# Fitting a nanobody to a Spiroplasma IIA protein

A methionine sat in the middle of the site, its flexible, oily side chain reaching out from a helix to meet tyrosines and a leucine on the starting nanobody. It belonged to the target, the cellobiose-specific IIA component of the phosphotransferase system (PTS) from Spiroplasma. All structures and binding outcomes here were computed by a model rather than measured.

Target sequence: MNKEKLEEISMGLISNSGMAKSSAMMAIQAAKEKKWSEADQLIKEAQESLATAGQIHMEVIAEEAKGNPINFSPLYMHSEDQMITAQLAVEMAVEIIYLHKNK

Starting nanobody: QVQLQESGGGLVQAGGSLRLSCAASGQTSRIYYMGWFRQAPGKEREFVALISRRGAYTYYADSVQGRFTISRDNAETTVYLQMNSLKPEDTAVYYCAATRSPRGLFQSDGAYWGQGTQVTVSS

Predicted starting complex, target first:
Amino acid sequence: MNKEKLEEISMGLISNSGMAKSSAMMAIQAAKEKKWSEADQLIKEAQESLATAGQIHMEVIAEEAKGNPINFSPLYMHSEDQMITAQLAVEMAVEIIYLHKNK
Amino acid sequence: QVQLQESGGGLVQAGGSLRLSCAASGQTSRIYYMGWFRQAPGKEREFVALISRRGAYTYYADSVQGRFTISRDNAETTVYLQMNSLKPEDTAVYYCAATRSPRGLFQSDGAYWGQGTQVTVSS
């Protein structure tokens, strides 16, 4: 995998992870305002952004599985961390919304 | 630890189909990726197909794209490989593999491997 392709992948991971985090935060705000349908839709959008990030990520996983691991890349490592933290943020948002719905 | 057990291999005529299964047991909650690899006699083990645990995202080697389908049972940690339109060059020992790393790392010592199941495709 060449350097330009890995940078494109990394930016795709960062962008989609950022969108997922943003949607999750907006879902929490909607739940605070008791806009349950809006909160649920925003969680769905966050999950779709994570799914897009996951699909982009699979290309790197598959290349490693083929015996073509990437060279050291702090940008790529950052992008993976952003994706993982976004997944955690969405999982937490789901729990926070649950708590708001049941108080 | 994770244990993997393949099944479903056998002898089939060219153009035929087989379905392989891989059952994962042990600490399966930490599996991030599962995949299929194969090794023909005298060749290095090669990647066949990959599936993400929760996202149901798949990736295929070019040589099997459109003919093989990887899937999983959502209620179990079982992964399947549906192999259609089989060719003699698909003859190999097929291995199931799993990783507990979000980075994949199938080529590292941290990957778990099954014992393999033989697939033989006759002309």

Numbering runs sequentially along each chain and follows no antibody scheme. The methionine was target Met58, and around it lay the binder's Tyr33, from the CDR1 loop, and Leu50, Tyr57 and Tyr59, from CDR2. Framework residues Phe37 and Phe47 covered target Ala65, while CDR3 hydrogen-bonded through its backbone to target Glu64 and reached target Glu80 and Ile84.

Each variant was made from, and compared with, the best design so far, called the incumbent.

## 1. G104P/F106V

G104P/F106V, in CDR3, ranked far lower than the starting design. Binder Gly104 had grazed target Ile61 and Glu64, while Phe106 had rested on target Ala65 and made a backbone hydrogen bond to Glu64. The model could not place the variant reliably. Proline may have restricted the loop, or valine may have been too small to replace the ring.

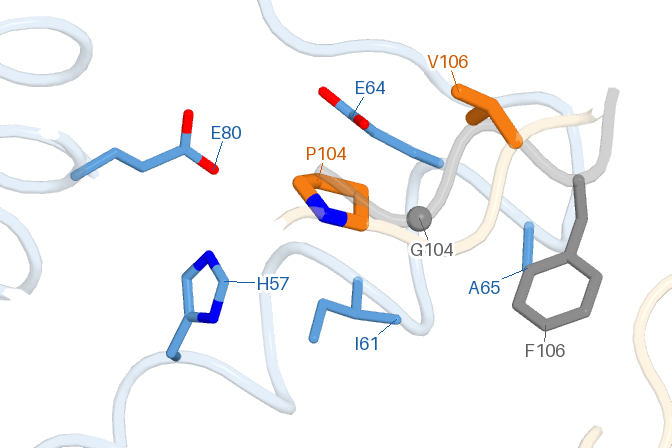
G104P/F106V near target Ile61, Glu64 and Ala65, with old side chains in gray, new ones in orange and target residues in blue. These views use one predicted model apiece and draw its polar contacts as dashes; the text follows the consensus of the predictions, so the two can differ.

## 2. L50D/I51V

The CDR2 pair L50D/I51V was predicted to impair binding severely. Binder Leu50 had nestled against target Met58, Ile61 and Ala62, whereas Ile51 had only brushed Met58. No dependable pose emerged. Burying a charge against nonpolar side chains is costly, which makes aspartate the likelier culprit.

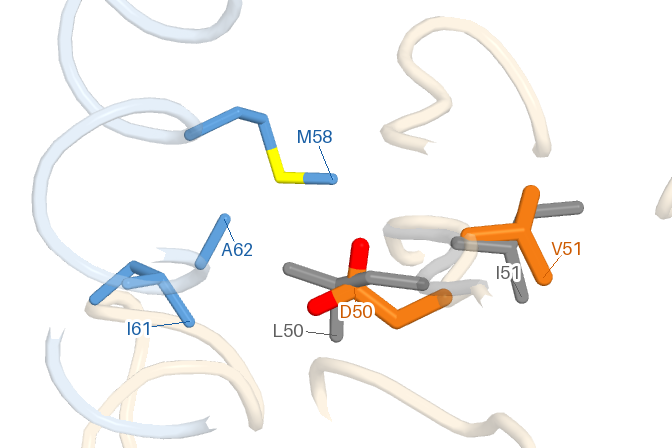
L50D/I51V laid onto the earlier pose, beside target Met58, Ile61 and Ala62.

## 3. Y33K/Y57I/G104Y

With Y33K/Y57I/G104Y, a substitution in each CDR, the design was far inferior by the score. Binder Tyr33 had hydrogen-bonded to target His57 and covered Met58 and Ile61, binder Tyr57 had lain on target Ala51 and Met58, and Gly104 had made only glancing contact. The variant's placement was too uncertain to trace the damage to any one change.

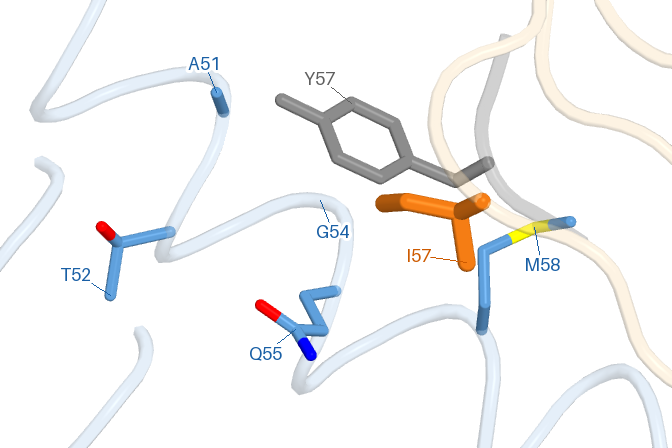
Y57I near target Ala51, Gly54 and Met58.

## 4. F106Y

F106Y alone made the nanobody much less likely to bind, by the model. Where binder Phe106 had sat against target Ala65 with its backbone bonded to Glu64, the variant found no convincing position. Tyrosine adds only a hydroxyl, so the ring's tip may have lacked room or a polar partner.

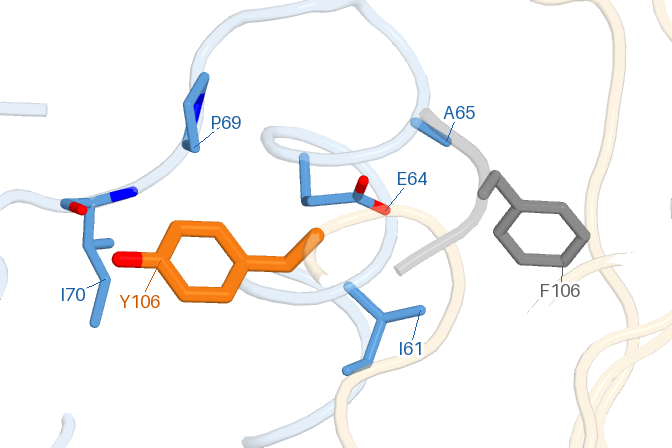
F106Y laid onto the earlier pose, with target Ile61, Glu64, Ala65, Pro69 and Ile70.

## 5. Y33F

Y33F, in CDR1, ranked about level with the starting design, which remained the incumbent. The binder's ring still covered target Met58 and Ile61, but the hydrogen bond to target His57 went with the hydroxyl. The ring's packing therefore seemed to matter more than that bond.

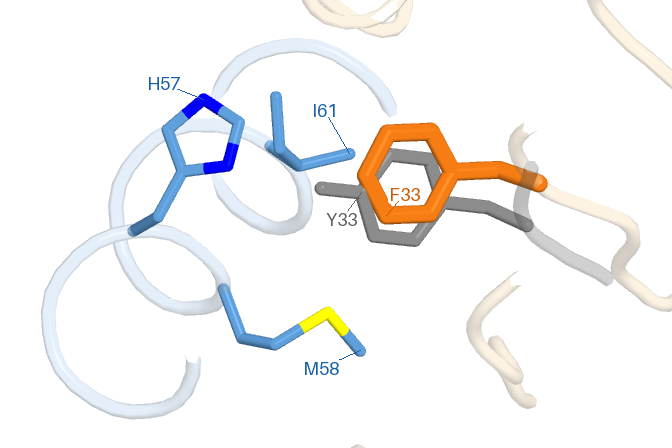
Y33F beside target His57, Met58 and Ile61.

## 6. Y57L

Y57L was superior by the score and became the incumbent. This CDR2 residue kept its contact with target Met58 and traded target Ala51 for Gly54. Glycine leaves a shallow hollow on a helix, and leucine may have fitted it better than a broad ring.

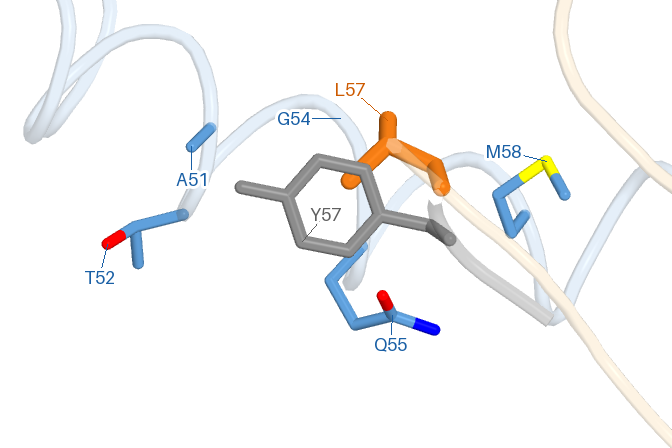
Y57L against target Ala51, Gly54 and Met58.

## 7. L50D/R54Y

L50D/R54Y ranked far below the new incumbent. In CDR2, it removed both Leu50's packing on target Met58, Ile61 and Ala62 and Arg54's salt bridge to target Glu91. The model offered no trustworthy complex, and either loss could have contributed.

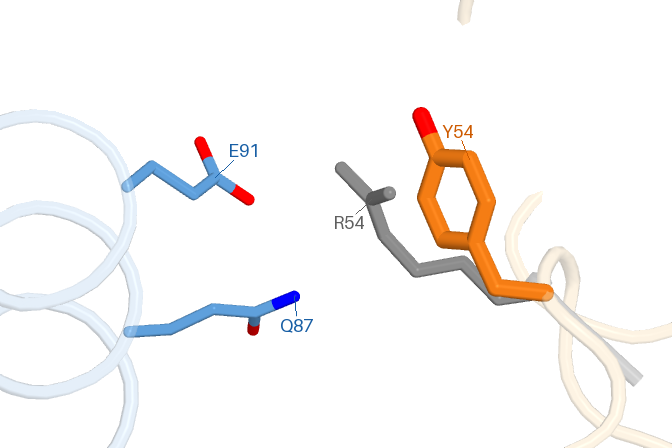
R54Y laid onto the earlier pose, near target Gln87 and Glu91.

## 8. G55E/L105R

G55E/L105R was predicted to improve binding, and both substitutions were carried forward. Binder position 55, in CDR2, had no lasting target contact before or after. In CDR3, Arg105 kept the backbone hydrogen bond to target Glu64 but lost leucine's packing there.

Nearby, binder Arg103 gained a salt bridge to target Asp81 and Phe106 reached target Ile61, while Gln107 stopped packing against target Ala65. Extra positive charge plausibly suited this acidic surface, though neither substitution was tested alone.

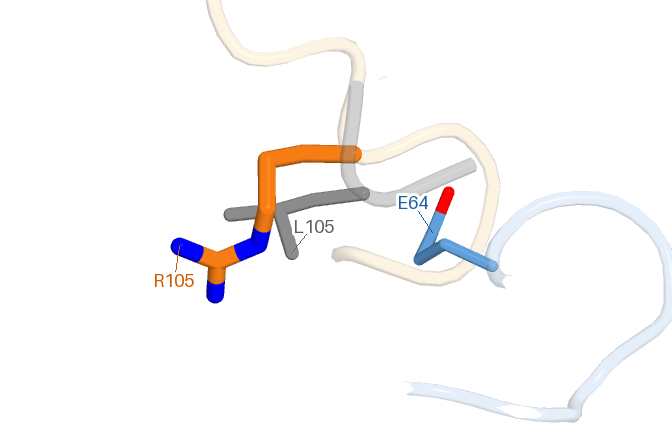
L105R beside target Glu64.

## 9. T58I/P102L/R105L

T58I/P102L/R105L was inferior by the score. Binder positions 58 and 105 lost their backbone hydrogen bonds to target Gln55 and Glu64, respectively. Leu102 lay on target His57, Met58 and Ile61, where proline had met Ile84. The whole nanobody shifted, gaining a salt bridge from Arg53 to target Glu91 but losing framework contacts with target Ala62 and Ala65, apparently a poor exchange.

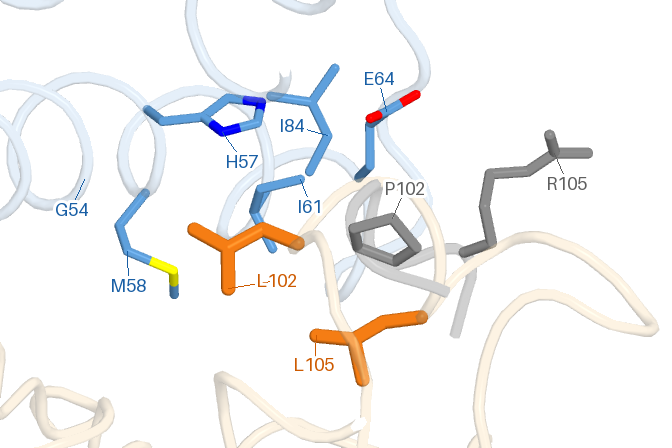
P102L/R105L with target His57, Met58, Ile61, Glu64 and Ile84.

## 10. R54L/T58S/R105Y

The model judged R54L/T58S/R105Y less likely to bind than the incumbent. Binder Leu54 touched target Gln87 in place of the salt bridge to Glu91. Ser58 preserved the backbone bond to target Gln55, and Tyr105 kept the one to target Glu64 while adding packing. Removing two arginines near an acidic surface may have outweighed the new contacts.

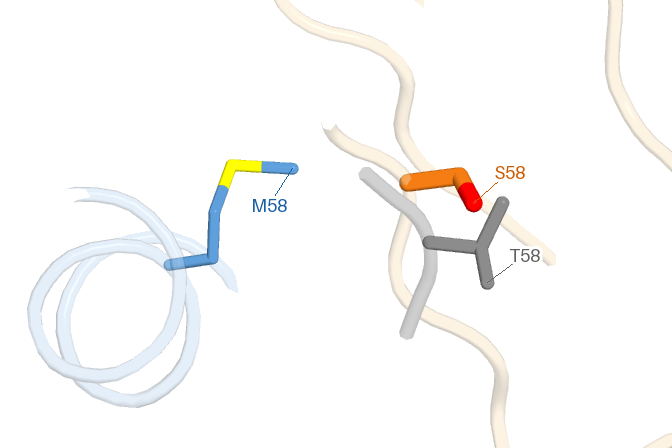
T58S near target Met58.

## 11. R54N/F106Y

R54N/F106Y ranked far lower. Binder Asn54 found nothing to replace the salt bridge to target Glu91. Tyr106 held on to target Glu64 and Ala65 but lost Ile61, and binder Leu50 came away from target Ala62. Since F106Y had been very damaging alone, it probably bore much of the cost here.

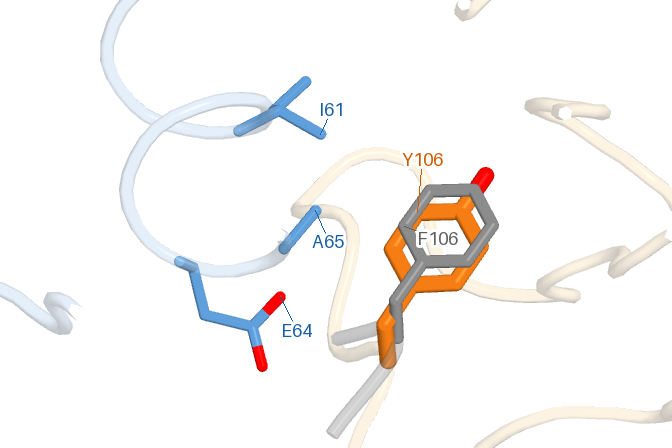
F106Y beside target Ile61, Glu64 and Ala65.

## 12. P102L/R105G/S108G

The CDR3 variant P102L/R105G/S108G was predicted to impair binding. Binder Leu102 added target His57 and Met83 to its Ile84 contact, but Gly105 lost the backbone bond to target Glu64, and Gly108 lost serine's faint contact with it. Binder Thr58 also released target Gln55. The glycines may have loosened the loop enough to cancel any benefit from packing.

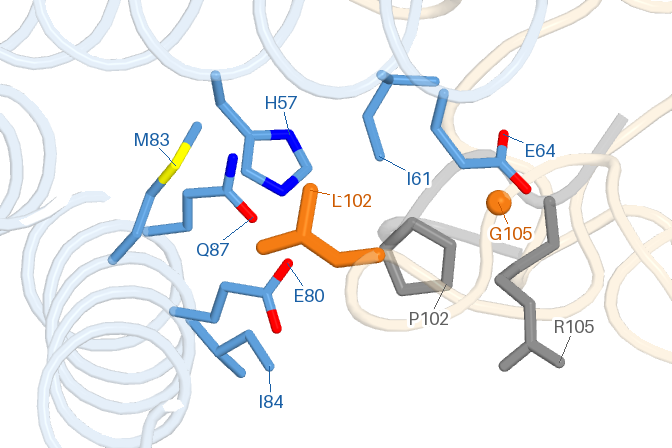
P102L/R105G with target His57, Glu64, Met83 and Ile84.

## 13. R100L/P102I

R100L/P102I left the ranking essentially unchanged and was not kept. Binder position 100 made no persistent target contact with either side chain, and Ile102 simply took over proline's contact with target Ile84. Binder Arg103 stopped packing against target Glu80, at no evident net cost.

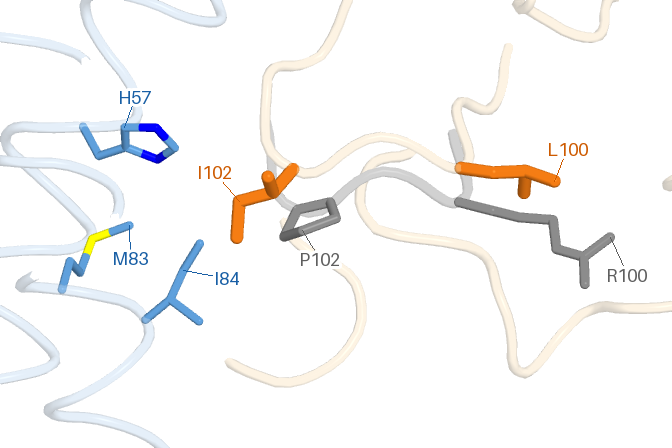
R100L/P102I with target His57, Met83 and Ile84.

## 14. T99V/R100L/P102I

T99V/R100L/P102I ranked higher and became the incumbent. Binder Ile102 now lay among target His57, Glu80, Met83 and Ile84, with a backbone hydrogen bond to His57. In CDR1, Tyr32 gained a hydrogen bond to target Gln87, and Tyr33 gained one to the backbone of target Met58. The backbone bonds from binder Thr58 and Arg105 were lost.

Only T99V separated this variant from the previous one, so it made the difference in this background. Yet neither Val99 nor Leu100 steadily touched the target. Valine may have acted indirectly, shaping the base of CDR3 so that Ile102 could settle in.

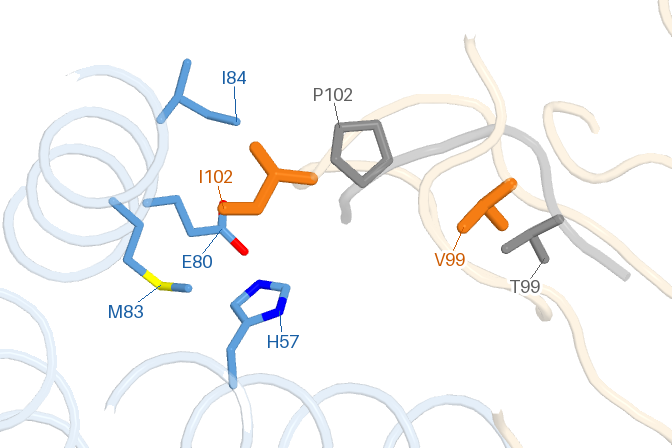
T99V/P102I with target His57, Glu80, Met83 and Ile84.

## 15. L50D/S52Y/R103Q

By the score, L50D/S52Y/R103Q was far inferior. Binder Asp50 merely skimmed target Gln55 and Met58, and Gln103 gave up arginine's salt bridges to target Glu80 and Asp81 along with its hold on Met77. Binder Tyr52 reached the target's Leu50 and Ala51 as the nanobody moved. That new contact seemed unable to offset losses at both the nonpolar and the acidic patch.

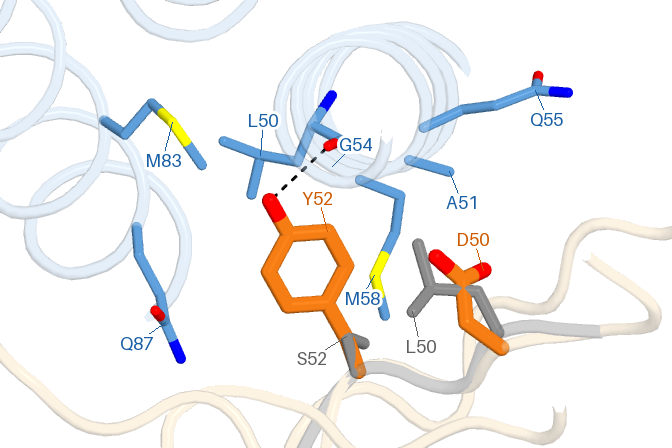
L50D/S52Y with the old binder laid onto the new pose, near target Leu50, Ala51, Gln55 and Met58.

## 16. I102P/Q107R

I102P/Q107R was less likely to bind, by the model. Binder Pro102 retained the backbone bond to target His57, but its packing shrank to Ile84. Arg107 preserved the hydrogen bonds to target Glu64 and Ala65, while exchanging packing on Glu64 for Gly67. The reduced contact at binder position 102 offered a plausible, though unisolated, explanation.

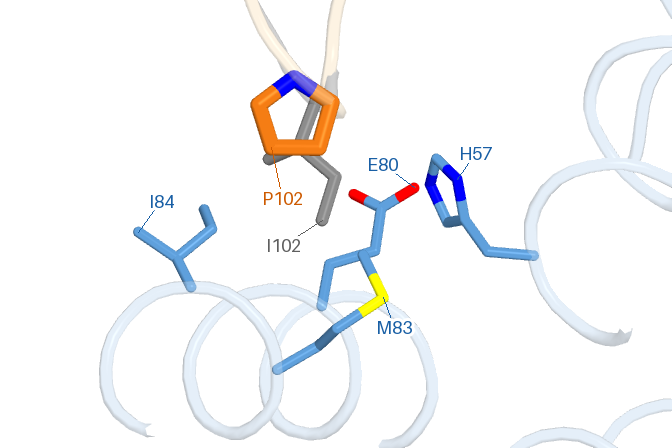
I102P beside target His57, Glu80, Met83 and Ile84.

## 17. Q107Y

The single CDR3 substitution Q107Y ranked lower. Binder Gln107 had hydrogen-bonded to target Glu64 and the backbone of Ala65, whereas tyrosine only leaned on Ala65. Binder Tyr33 and Leu50 also lost contacts. A slim polar side chain appeared to suit this helix end better than a bulky ring.

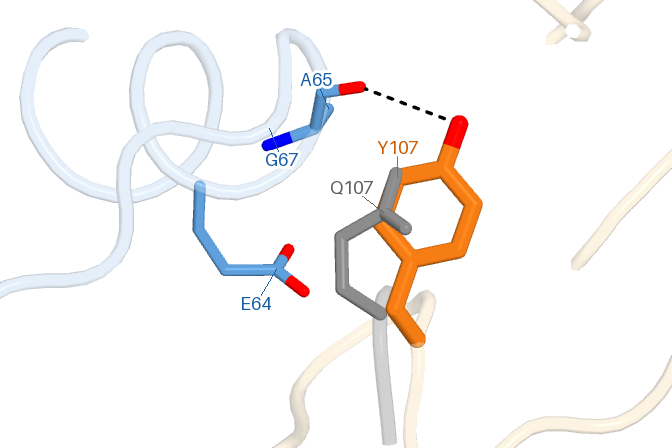
Q107Y near target Glu64, Ala65 and Gly67.

## 18. Y33H

Y33H was predicted to impair binding. Binder His33 still hydrogen-bonded to target His57 and lay against His57, Met58 and Ile61, but the bond to the Met58 backbone disappeared. Binder Tyr59 also left Met58, although Ser52 gained contact with it. Because phenylalanine had been tolerated in the starting design, histidine's smaller, more polar ring may have mattered more than the missing hydroxyl.

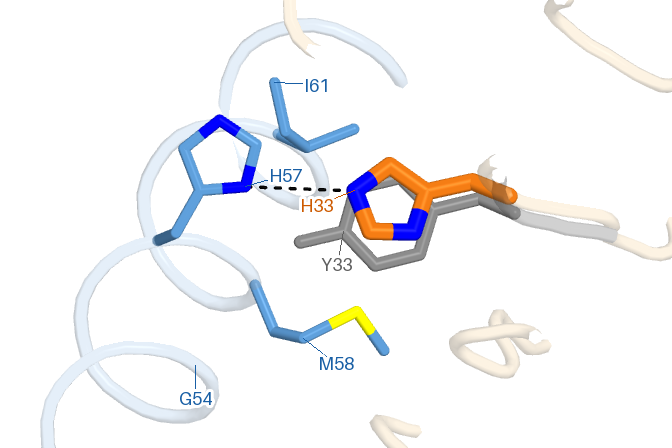
Y33H against target His57, Met58 and Ile61.

## 19. R53T/E55G/I102P

R53T/E55G/I102P was inferior by the score, and the incumbent stood. In CDR2, position 53 had no stable target contact either way, and Gly55 lost only glutamate's light touch on target Leu50, Ala51 and Gln87. Binder Pro102 again gave up packing on target His57, Glu80 and Met83, the most visible candidate for the decline.

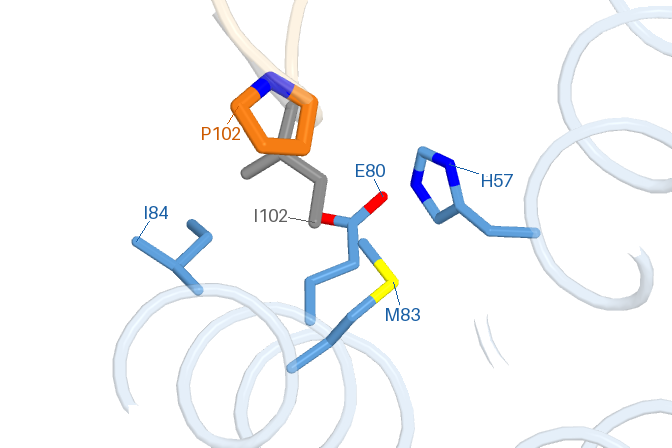
I102P with target His57, Glu80, Met83 and Ile84.

## The final design

The best design was variant 14, which carried G55E/Y57L/T99V/R100L/P102I/L105R and ranked far higher than the start, with a confidently predicted interface.

Final sequence: QVQLQESGGGLVQAGGSLRLSCAASGQTSRIYYMGWFRQAPGKEREFVALISRREALTYYADSVQGRFTISRDNAETTVYLQMNSLKPEDTAVYYCAAVLSIRGRFQSDGAYWGQGTQVTVSS

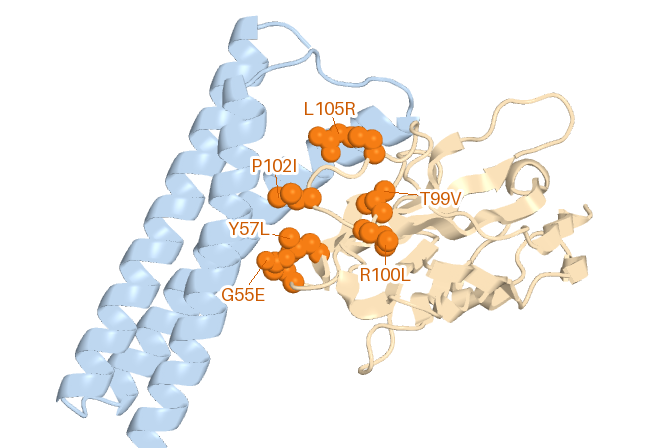
The whole final complex, with the target in pale blue, the binder in pale orange and side chains that differ from the start as orange spheres.

## What this target wants from a binder

The predictions favored nonpolar cover for target Met58, Ile61 and Ala62. On the binder, that meant tyrosine or phenylalanine at 33 and leucines at 50 and 57, supported by Tyr59. Around target Ala65, they favored binder Phe106 and the hydrogen-bonding Gln107, alongside framework Phe37 and Phe47, with the CDR3 backbone bonded to target Glu64.

The target's acidic residues were best matched by arginines. In the final model, binder Arg54 paired with target Glu91, Arg103 with target Glu80 and Asp81, and Arg105 with target Glu80. Every variant that removed one ranked lower, though always with other substitutions present. Binder Ile102 filled the space by target His57, Met83 and Ile84, but came out ahead only in company with Val99.

The predictions argued most directly against tyrosine at binder positions 106 and 107 and histidine at 33. Combined substitutions also cautioned against aspartate at 50, replacing Gly104, adding glycines to CDR3, and returning to proline at 102 once Val99 was in place.